Side-chain variants of a minibinder against a DUF727 protein

The target is a DUF727 domain-containing protein from Strongyloididae.

Target sequence: MCPVTIKLFYSNIVIREIGNYSITDNCQFLSYFAYSTLNCEFPNTYYFNVTTLENDTFTLQLDISGWSILSEKHDTLSCDYPDQCKINHKKKYEDVLSFFTEISYKFREKRMELLFNKLTRI

Starting minibinder sequence: DEQARIFAETYDHFYLTGDSSALREFILGLSPEIKESLASELKRMRDNGEVSDPKDLEIFEFMIATAEQ

Predicted starting complex, target first:
Amino acid sequence: MCPVTIKLFYSNIVIREIGNYSITDNCQFLSYFAYSTLNCEFPNTYYFNVTTLENDTFTLQLDISGWSILSEKHDTLSCDYPDQCKINHKKKYEDVLSFFTEISYKFREKRMELLFNKLTRI
Amino acid sequence: DEQARIFAETYDHFYLTGDSSALREFILGLSPEIKESLASELKRMRDNGEVSDPKDLEIFEFMIATAEQ
Repeated sequence: MCPVTIKLFYSNIVIREIGNYSITDNCQFLSYFAYSTLNCEFPNTYYFNVTTLENDTFTLQLDISGWSILSEKHDTLSCDYPDQCKINHKKKYEDVLSFFTEISYKFREKRMELLFNKLTRI
Repeated sequence: DEQARIFAETYDHFYLTGDSSALREFILGLSPEIKESLASELKRMRDNGEVSDPKDLEIFEFMIATAEQ
């Protein structure tokens, strides 16, 4: 197997692992966060559906350049009215935590409440 | 819990605006035992790579320093 083929295979595994860890680390502060069933024509690219505790919805994409927002609906690859959306659809996030922190007050609140509650376990 | 809610509110204000004053006052008002626990847990999270957002890292460093004053 040539070095380029091995590198591409390894990159795909790493991106999938990032997606898996992102769901595990963040799902407790959201109503829904899971892979989308949408077919992707591109290698090393994954789609996700999100519902916040405010009931806001999103379709996200993860690829080698990071996270991006495709639409404010589940299973939907494009936003009909990008200027009316809550977020800048052209923005890339290295960590999806930054996205959730930007768009969801209840995400920020629950995350910080959990942190503080850990501190009061003593 | 009211304390957890106040913590979340003052943290969020610092995150969004850069105004640390309310969070500082909240931390300084905590018992010595809670301040020690806060500093220890925040260091653990930072050192284990559990915090990737640069703003969160800045606020964690601020909270650690404030709790250890």

All structures and effects on binding described here come from computation, not from measurement.

The first mutant, R5→L, is predicted to leave the stability of the complex essentially unchanged. In the binder's first helix, R5 only grazes the target's E109 and E113, whereas leucine settles against E113. A hydrocarbon side chain has little to offer a glutamate, which may be why the closer contact brings no benefit. The starting design remains the running best.

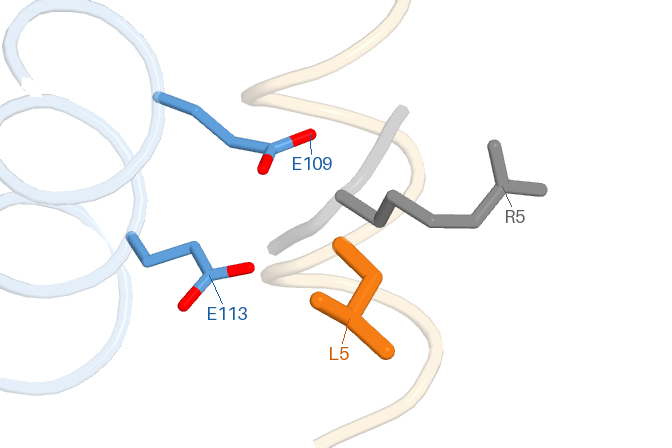
R5→L beside target residues E109 and E113, with the old side chain in gray, the new one in orange and the target's residues in blue. Here and below, any dashes link polar atoms that lie close in one sampled model; the text goes by what most predictions agree on, which may be fewer bonds.

The edit F7→I, in the same helix, is predicted to destabilize the complex. The phenylalanine ring lies against a hydrophobic patch formed by the target's M112, L115 and F116. With isoleucine, no reliable bound arrangement emerges. Both residues are nonpolar, so the likely shortcoming is shape: a shorter, branched chain may fail to span the patch.

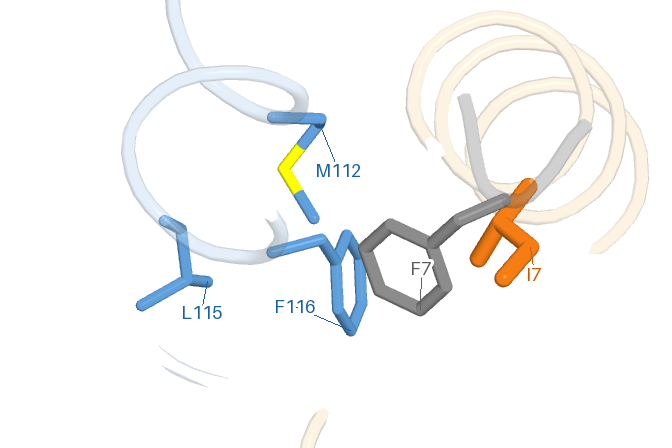
F7→I with the target's M112, L115 and F116.

Together, A8→L/Y11→W are predicted to destabilize the complex. In the running best, A8 touches the target's E109 and M112, and Y11, a helical turn away, also meets M112. Enlarging both could crowd that methionine, but the mutant cannot be placed on the target with confidence, and neither edit can be blamed individually.

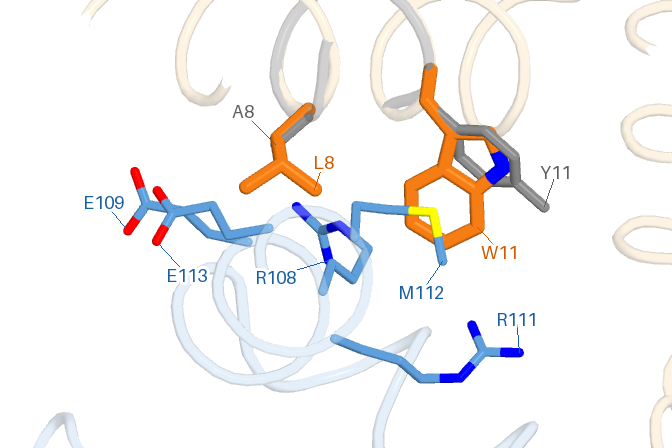
A8→L/Y11→W laid onto the earlier design's pose, near target residues R108, E109 and M112.

With A4→I, the prediction is a destabilized complex. The methyl group of A4, near the start of the first helix, nestles against the target's E113 and F116. The isoleucine mutant has no well-defined binding mode. Alanine often lets helices approach closely, and a larger side chain here may hold them apart.

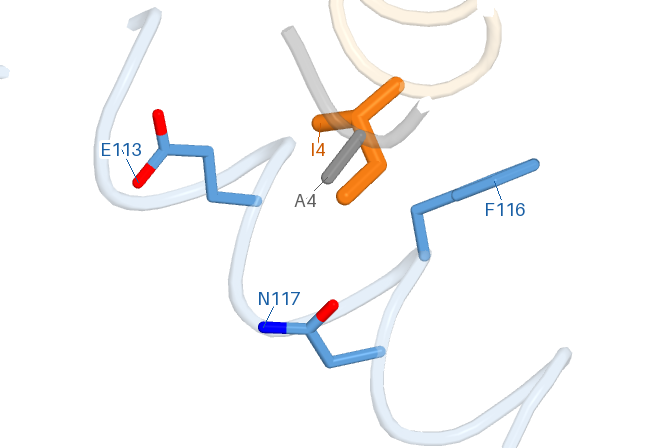
A4→I next to E113, F116 and N117 of the target.

A4→V puts a smaller branched residue at the same position and is predicted to destabilize the complex too. Alanine's fit against the target's E113 and F116 again gives way to an uncertain pose. Valine and isoleucine both add bulk beside the backbone and favor a helix less than alanine does, so either property could be responsible. A4 stays.

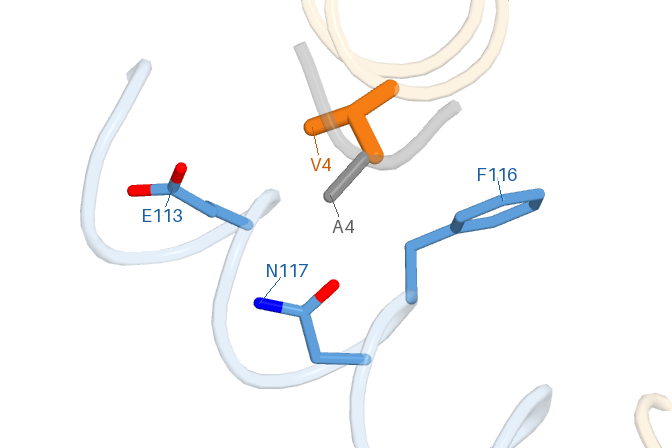
A4→V and the target residues E113, F116 and N117.

In the binder's third helix, S37→Y is predicted to destabilize the complex. The serine forms a hydrogen bond to the backbone of the target's L119, while the tyrosine mutant yields no dependable structure of the complex. Tyrosine also has a hydroxyl, but carries it at the end of a rigid ring that may fit this site poorly.

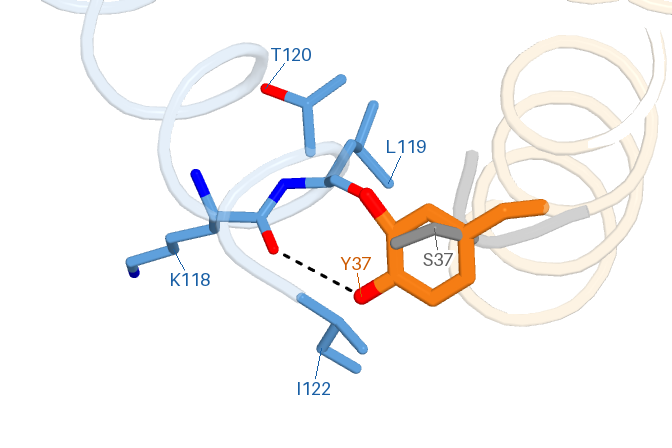
S37→Y among the target's K118, L119, T120 and I122.

The double mutant S37→Y/E41→Y is also predicted to destabilize the complex. Both original residues engage the target's L119, S37 by its hydrogen bond and E41 by packing, and where the tyrosines would sit is unresolved. Because S37→Y is unfavorable alone, this shows only that E41→Y does not rescue it.

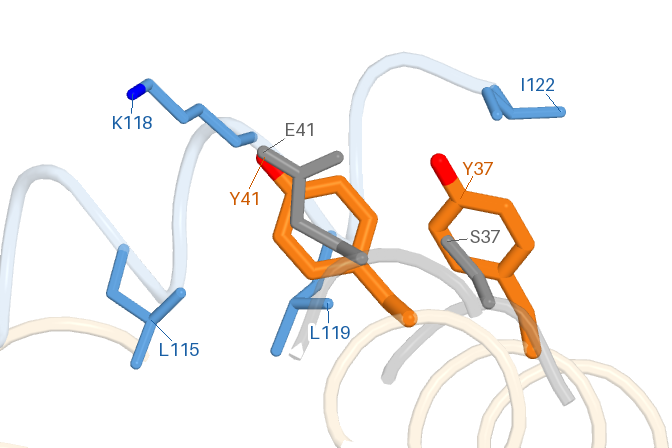
S37→Y/E41→Y with target residues L115, K118, L119 and I122.

Combining F7→Y/Y11→T in the first helix is predicted to destabilize the complex. The original rings share the target's M112, with F7 extending to L115 and F116, and the mutant finds no convincing pose. A hydroxyl at position 7 may be costly to bury, or threonine at 11 may be too short to cover M112. The pair cannot distinguish these possibilities.

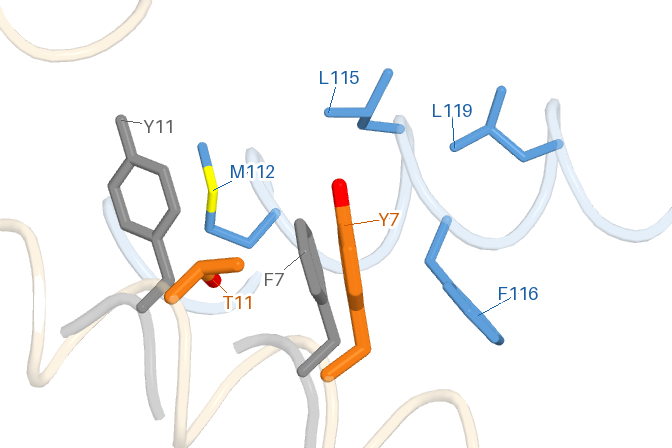
F7→Y/Y11→T beside the target's M112, L115, F116 and L119.

M45→W, in the third helix, is predicted to stabilize the complex greatly. Methionine touches only L115 of the target, whereas tryptophan covers both L115 and R111. A broad indole suits such a site, since it can lie against leucine's methyl groups and along an arginine side chain. Elsewhere, the binder's E50 backbone gains a hydrogen bond to R111, its E41 reaches L115, and its Y15 meets the target's R108. The binder's D12 stops packing against R108 and S37 loses its hydrogen bond, apparently a price worth paying. This mutant becomes the running best.

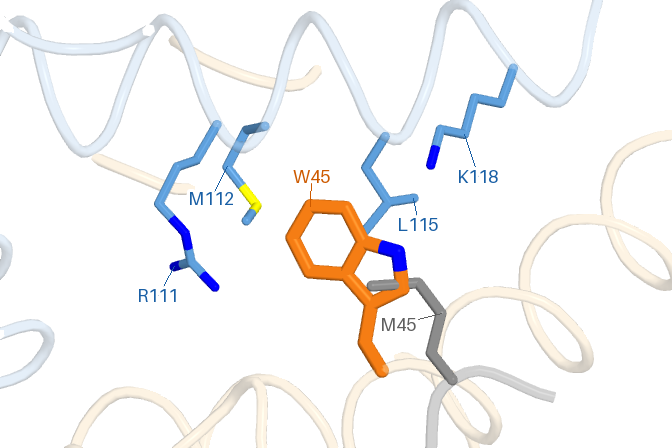
M45→W with R111, M112, L115 and K118 of the target.

On this background, F7→W/F60→Y is predicted to destabilize the complex severely. F7 now rests against the target's M112 and F116, while F60, from the binder's fourth helix, meets M112 and L115. The mutant's placement is uncertain. Each edit adds size and a polar group to a nonpolar region that may have room for neither, though their separate effects are unknown.

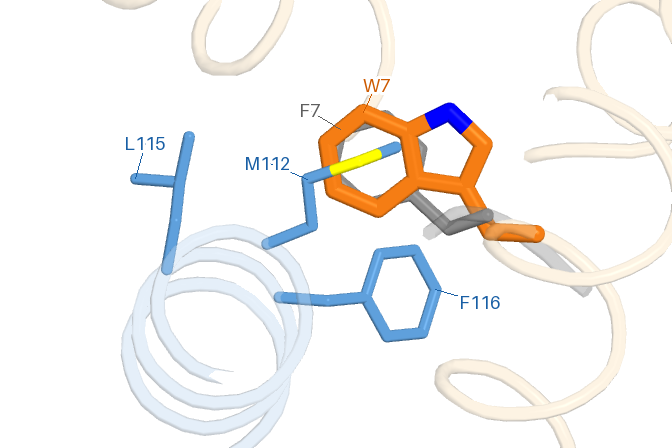
The F7→W edit near target residues M112, L115 and F116.

The pair S37→R/D56→A is predicted to stabilize the complex. In the running best, S37 merely touches the target's L119. Arginine keeps that contact and restores a hydrogen bond to the L119 backbone, as a long, flexible chain with a polar tip can. In the fourth helix, alanine gives up the salt bridge between D56 and the target's R111 and makes no lasting contact of its own. That bridge appears dispensable here, but the gain cannot be assigned to either edit alone. Both join W45 in the running best.

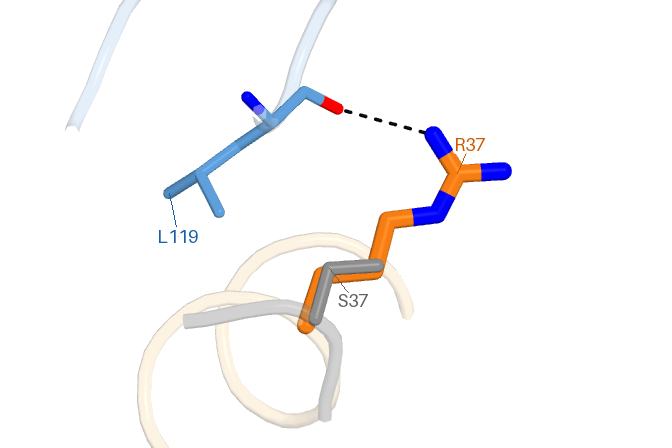
The S37→R edit beside the target's L119.

For W45→R, the prediction is a strongly destabilized complex. Arginine still reaches the target's L115, but it brings a positive charge close to the target's R111 and K118, so repulsion probably replaces the indole's packing against R111. The rest of the third helix suffers too: I34 parts from the target's L119, L42 from L115, and E41 loses its salt bridge to K118.

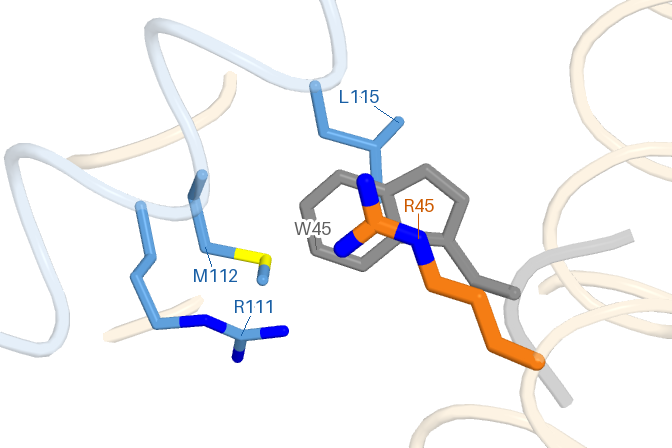
W45→R with target residues R111, M112 and L115.

D12→Y, in the first helix, is predicted to destabilize the complex sharply. Aspartate forms a salt bridge with the target's R108. Tyrosine instead spreads across the target's Y105, R108, E109 and M112 and hydrogen-bonds to the R108 backbone. Despite this, and a new salt bridge from the binder's E50 to the target's R111, the fit seems poorer. The binder's Y15 loses its hold on target residues T101 and R108, suggesting that the new ring gains its contacts at a neighbor's expense.

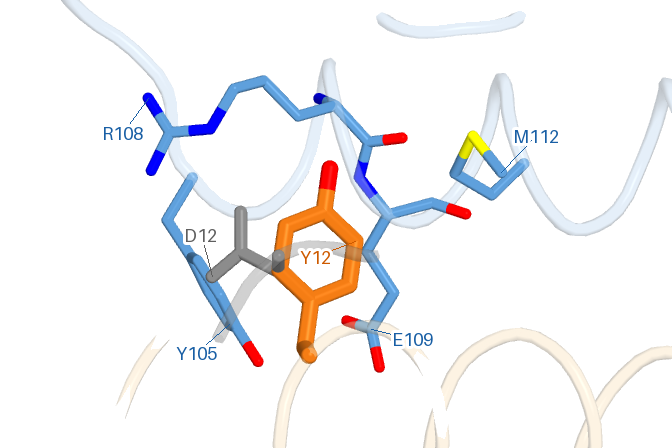
D12→Y among the target's Y105, R108, E109 and M112.

The edit F7→D is predicted to destabilize the complex by a wide margin. It removes the ring that covers the target's M112 and F116, and no credible bound pose remains. A short carboxylate would leave that surface poorly filled and would be costly to withdraw from water.

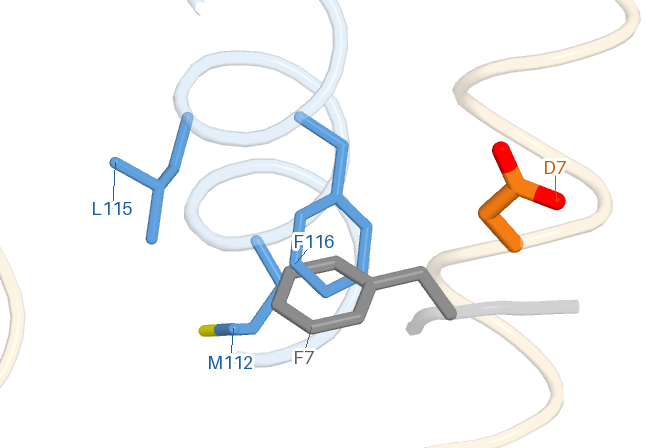
F7→D next to M112, L115 and F116 of the target.

With D12→I, a large destabilization of the complex is predicted. Isoleucine trades the salt bridge for packing against the target's Y105, R108 and E109. As with tyrosine, the binder's E50 gains a salt bridge to the target's R111 while Y15 leaves the target's T101. The binder's loop residue S52 also loses packing with the target's D95 and a hydrogen bond to S98. Bulk at position 12 may disturb the seating of this end of the interface.

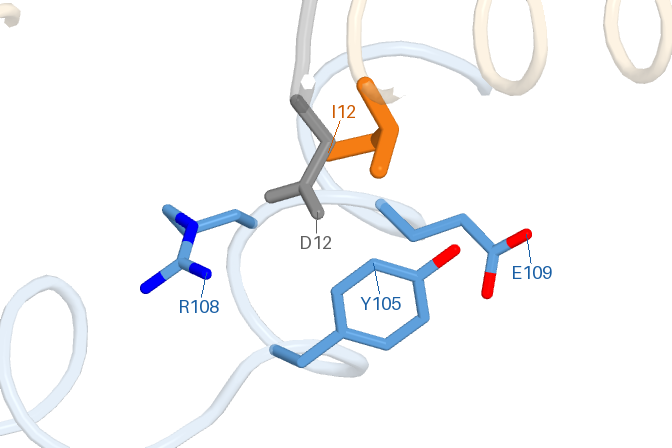
D12→I with target residues Y105, R108 and E109.

Y11→R/Y15→F, both in the first helix, are together predicted to destabilize the complex greatly. In the running best, Y11 leans on the target's M112 and Y15 on its T101 and R108. The mutant's pose is too uncertain to reveal new contacts. Arginine may be repelled by the target's R108 and R111, or the hydroxyl of Y15 may matter, but neither idea is tested separately.

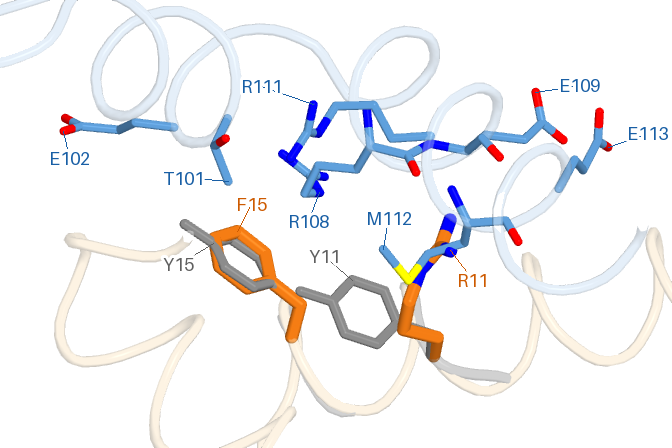
Y11→R/Y15→F laid onto the earlier design's pose, with target residues including T101, R108, R111 and M112.

W45→L is predicted to destabilize the complex. Like the original methionine, leucine contacts the target's L115 without reaching R111. The binder's I34 and L42 lose their contacts with the target's L119 and L115, and its S52 shifts its packing from the target's D95 to L97 and T101. Leucine costs less than arginine does here, consistent with its lack of charge, but the site seems to reward tryptophan's breadth as well. W45 is retained.

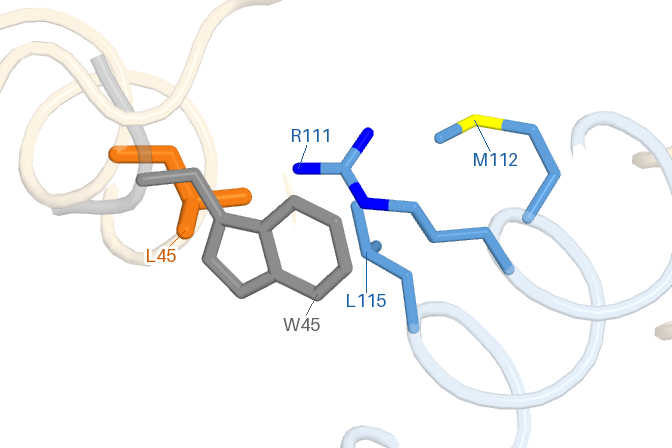
W45→L beside the target's R111, M112 and L115.

The edit D12→N is predicted to stabilize the complex. Asparagine replaces the salt bridge to the target's R108 with a hydrogen bond, and it both touches the target's Y105 and hydrogen-bonds to that residue's backbone. The binder's L16 also comes against Y105, and its S52 gains a hydrogen bond to the backbone of the target's S98. The amide can donate hydrogen bonds, as a carboxylate cannot, and it does so without the bulk of tyrosine or isoleucine, which plausibly explains the advantage. N12 enters the running best.

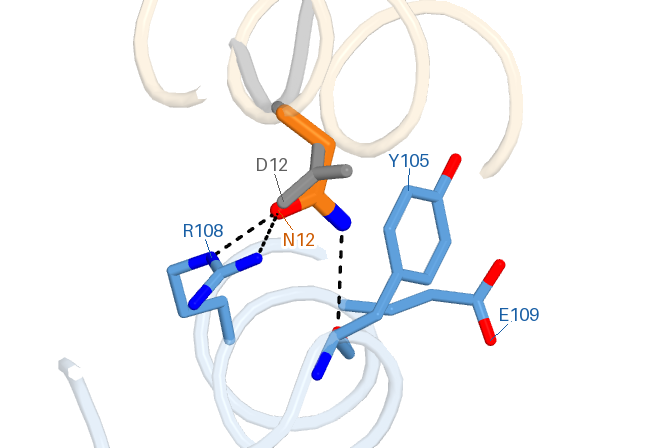
D12→N with Y105, R108 and E109 of the target.

In the third helix, R37→Q/L38→M is predicted neither to stabilize nor to destabilize the complex appreciably. Glutamine only brushes the target's L119 and I122, where arginine lies against both and hydrogen-bonds to the L119 backbone. Methionine keeps leucine's contact with L119 and extends to the target's F116, which the binder's I34 no longer touches. Gains and losses may cancel, and neither edit is carried forward.

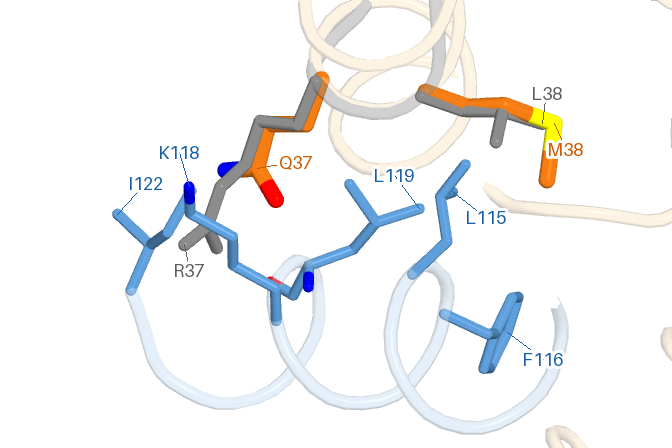
R37→Q/L38→M near target residues F116, L119 and I122.

The best design overall carries D12→N/S37→R/M45→W/D56→A. Its interface is modelled with confidence, and its complex is predicted to be far more stable than that of the starting design.

Final sequence: DEQARIFAETYNHFYLTGDSSALREFILGLSPEIKERLASELKRWRDNGEVSDPKALEIFEFMIATAEQ

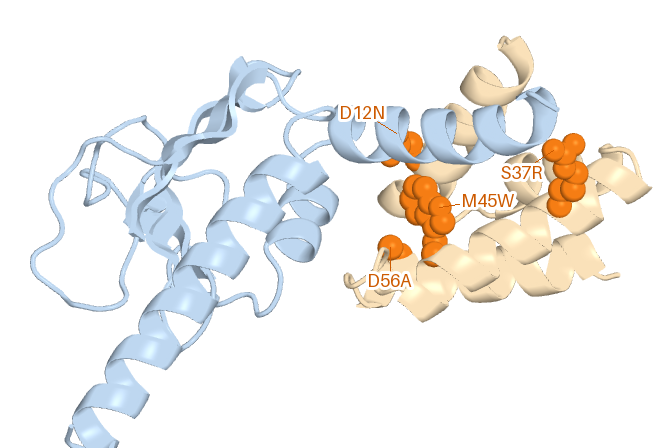
The whole final complex, with the target in pale blue, the binder in pale orange and the side chains that differ from the start as orange spheres.

The predictions favor a binder that covers the target's hydrophobic helical face, M112, L115, F116 and L119, with closely fitting side chains. Phenylalanines at binder positions 7 and 60 lie at the center, supported by Y11, F26, L30, I34, L38 and L42. Every mutant that replaces F7 fares worse, and position 4 prefers alanine to the branched residues tried. The largest predicted gain comes from tryptophan at 45, spanning the target's L115 and R111. Smaller nonpolar residues serve less well there, and a positive charge, close to the target's R111 and K118, is best avoided.

Around that core, the predictions favor polar side chains of suitable size. Position 12 does best with a compact amide that hydrogen-bonds to the target's Y105 and R108 while leaving the binder's Y15 against the target's T101. Position 37 accepts arginine, at least alongside alanine at 56, whereas tyrosine is disfavored. The binder's E41 pairs with the target's K118, and its loop residues E50, S52 and D53 supply hydrogen bonds to the target's R111, D95 and S98. The salt bridges from binder positions 12 and 56 need not be kept, and extra contact from a bulky residue is a poor bargain when it unseats its neighbors.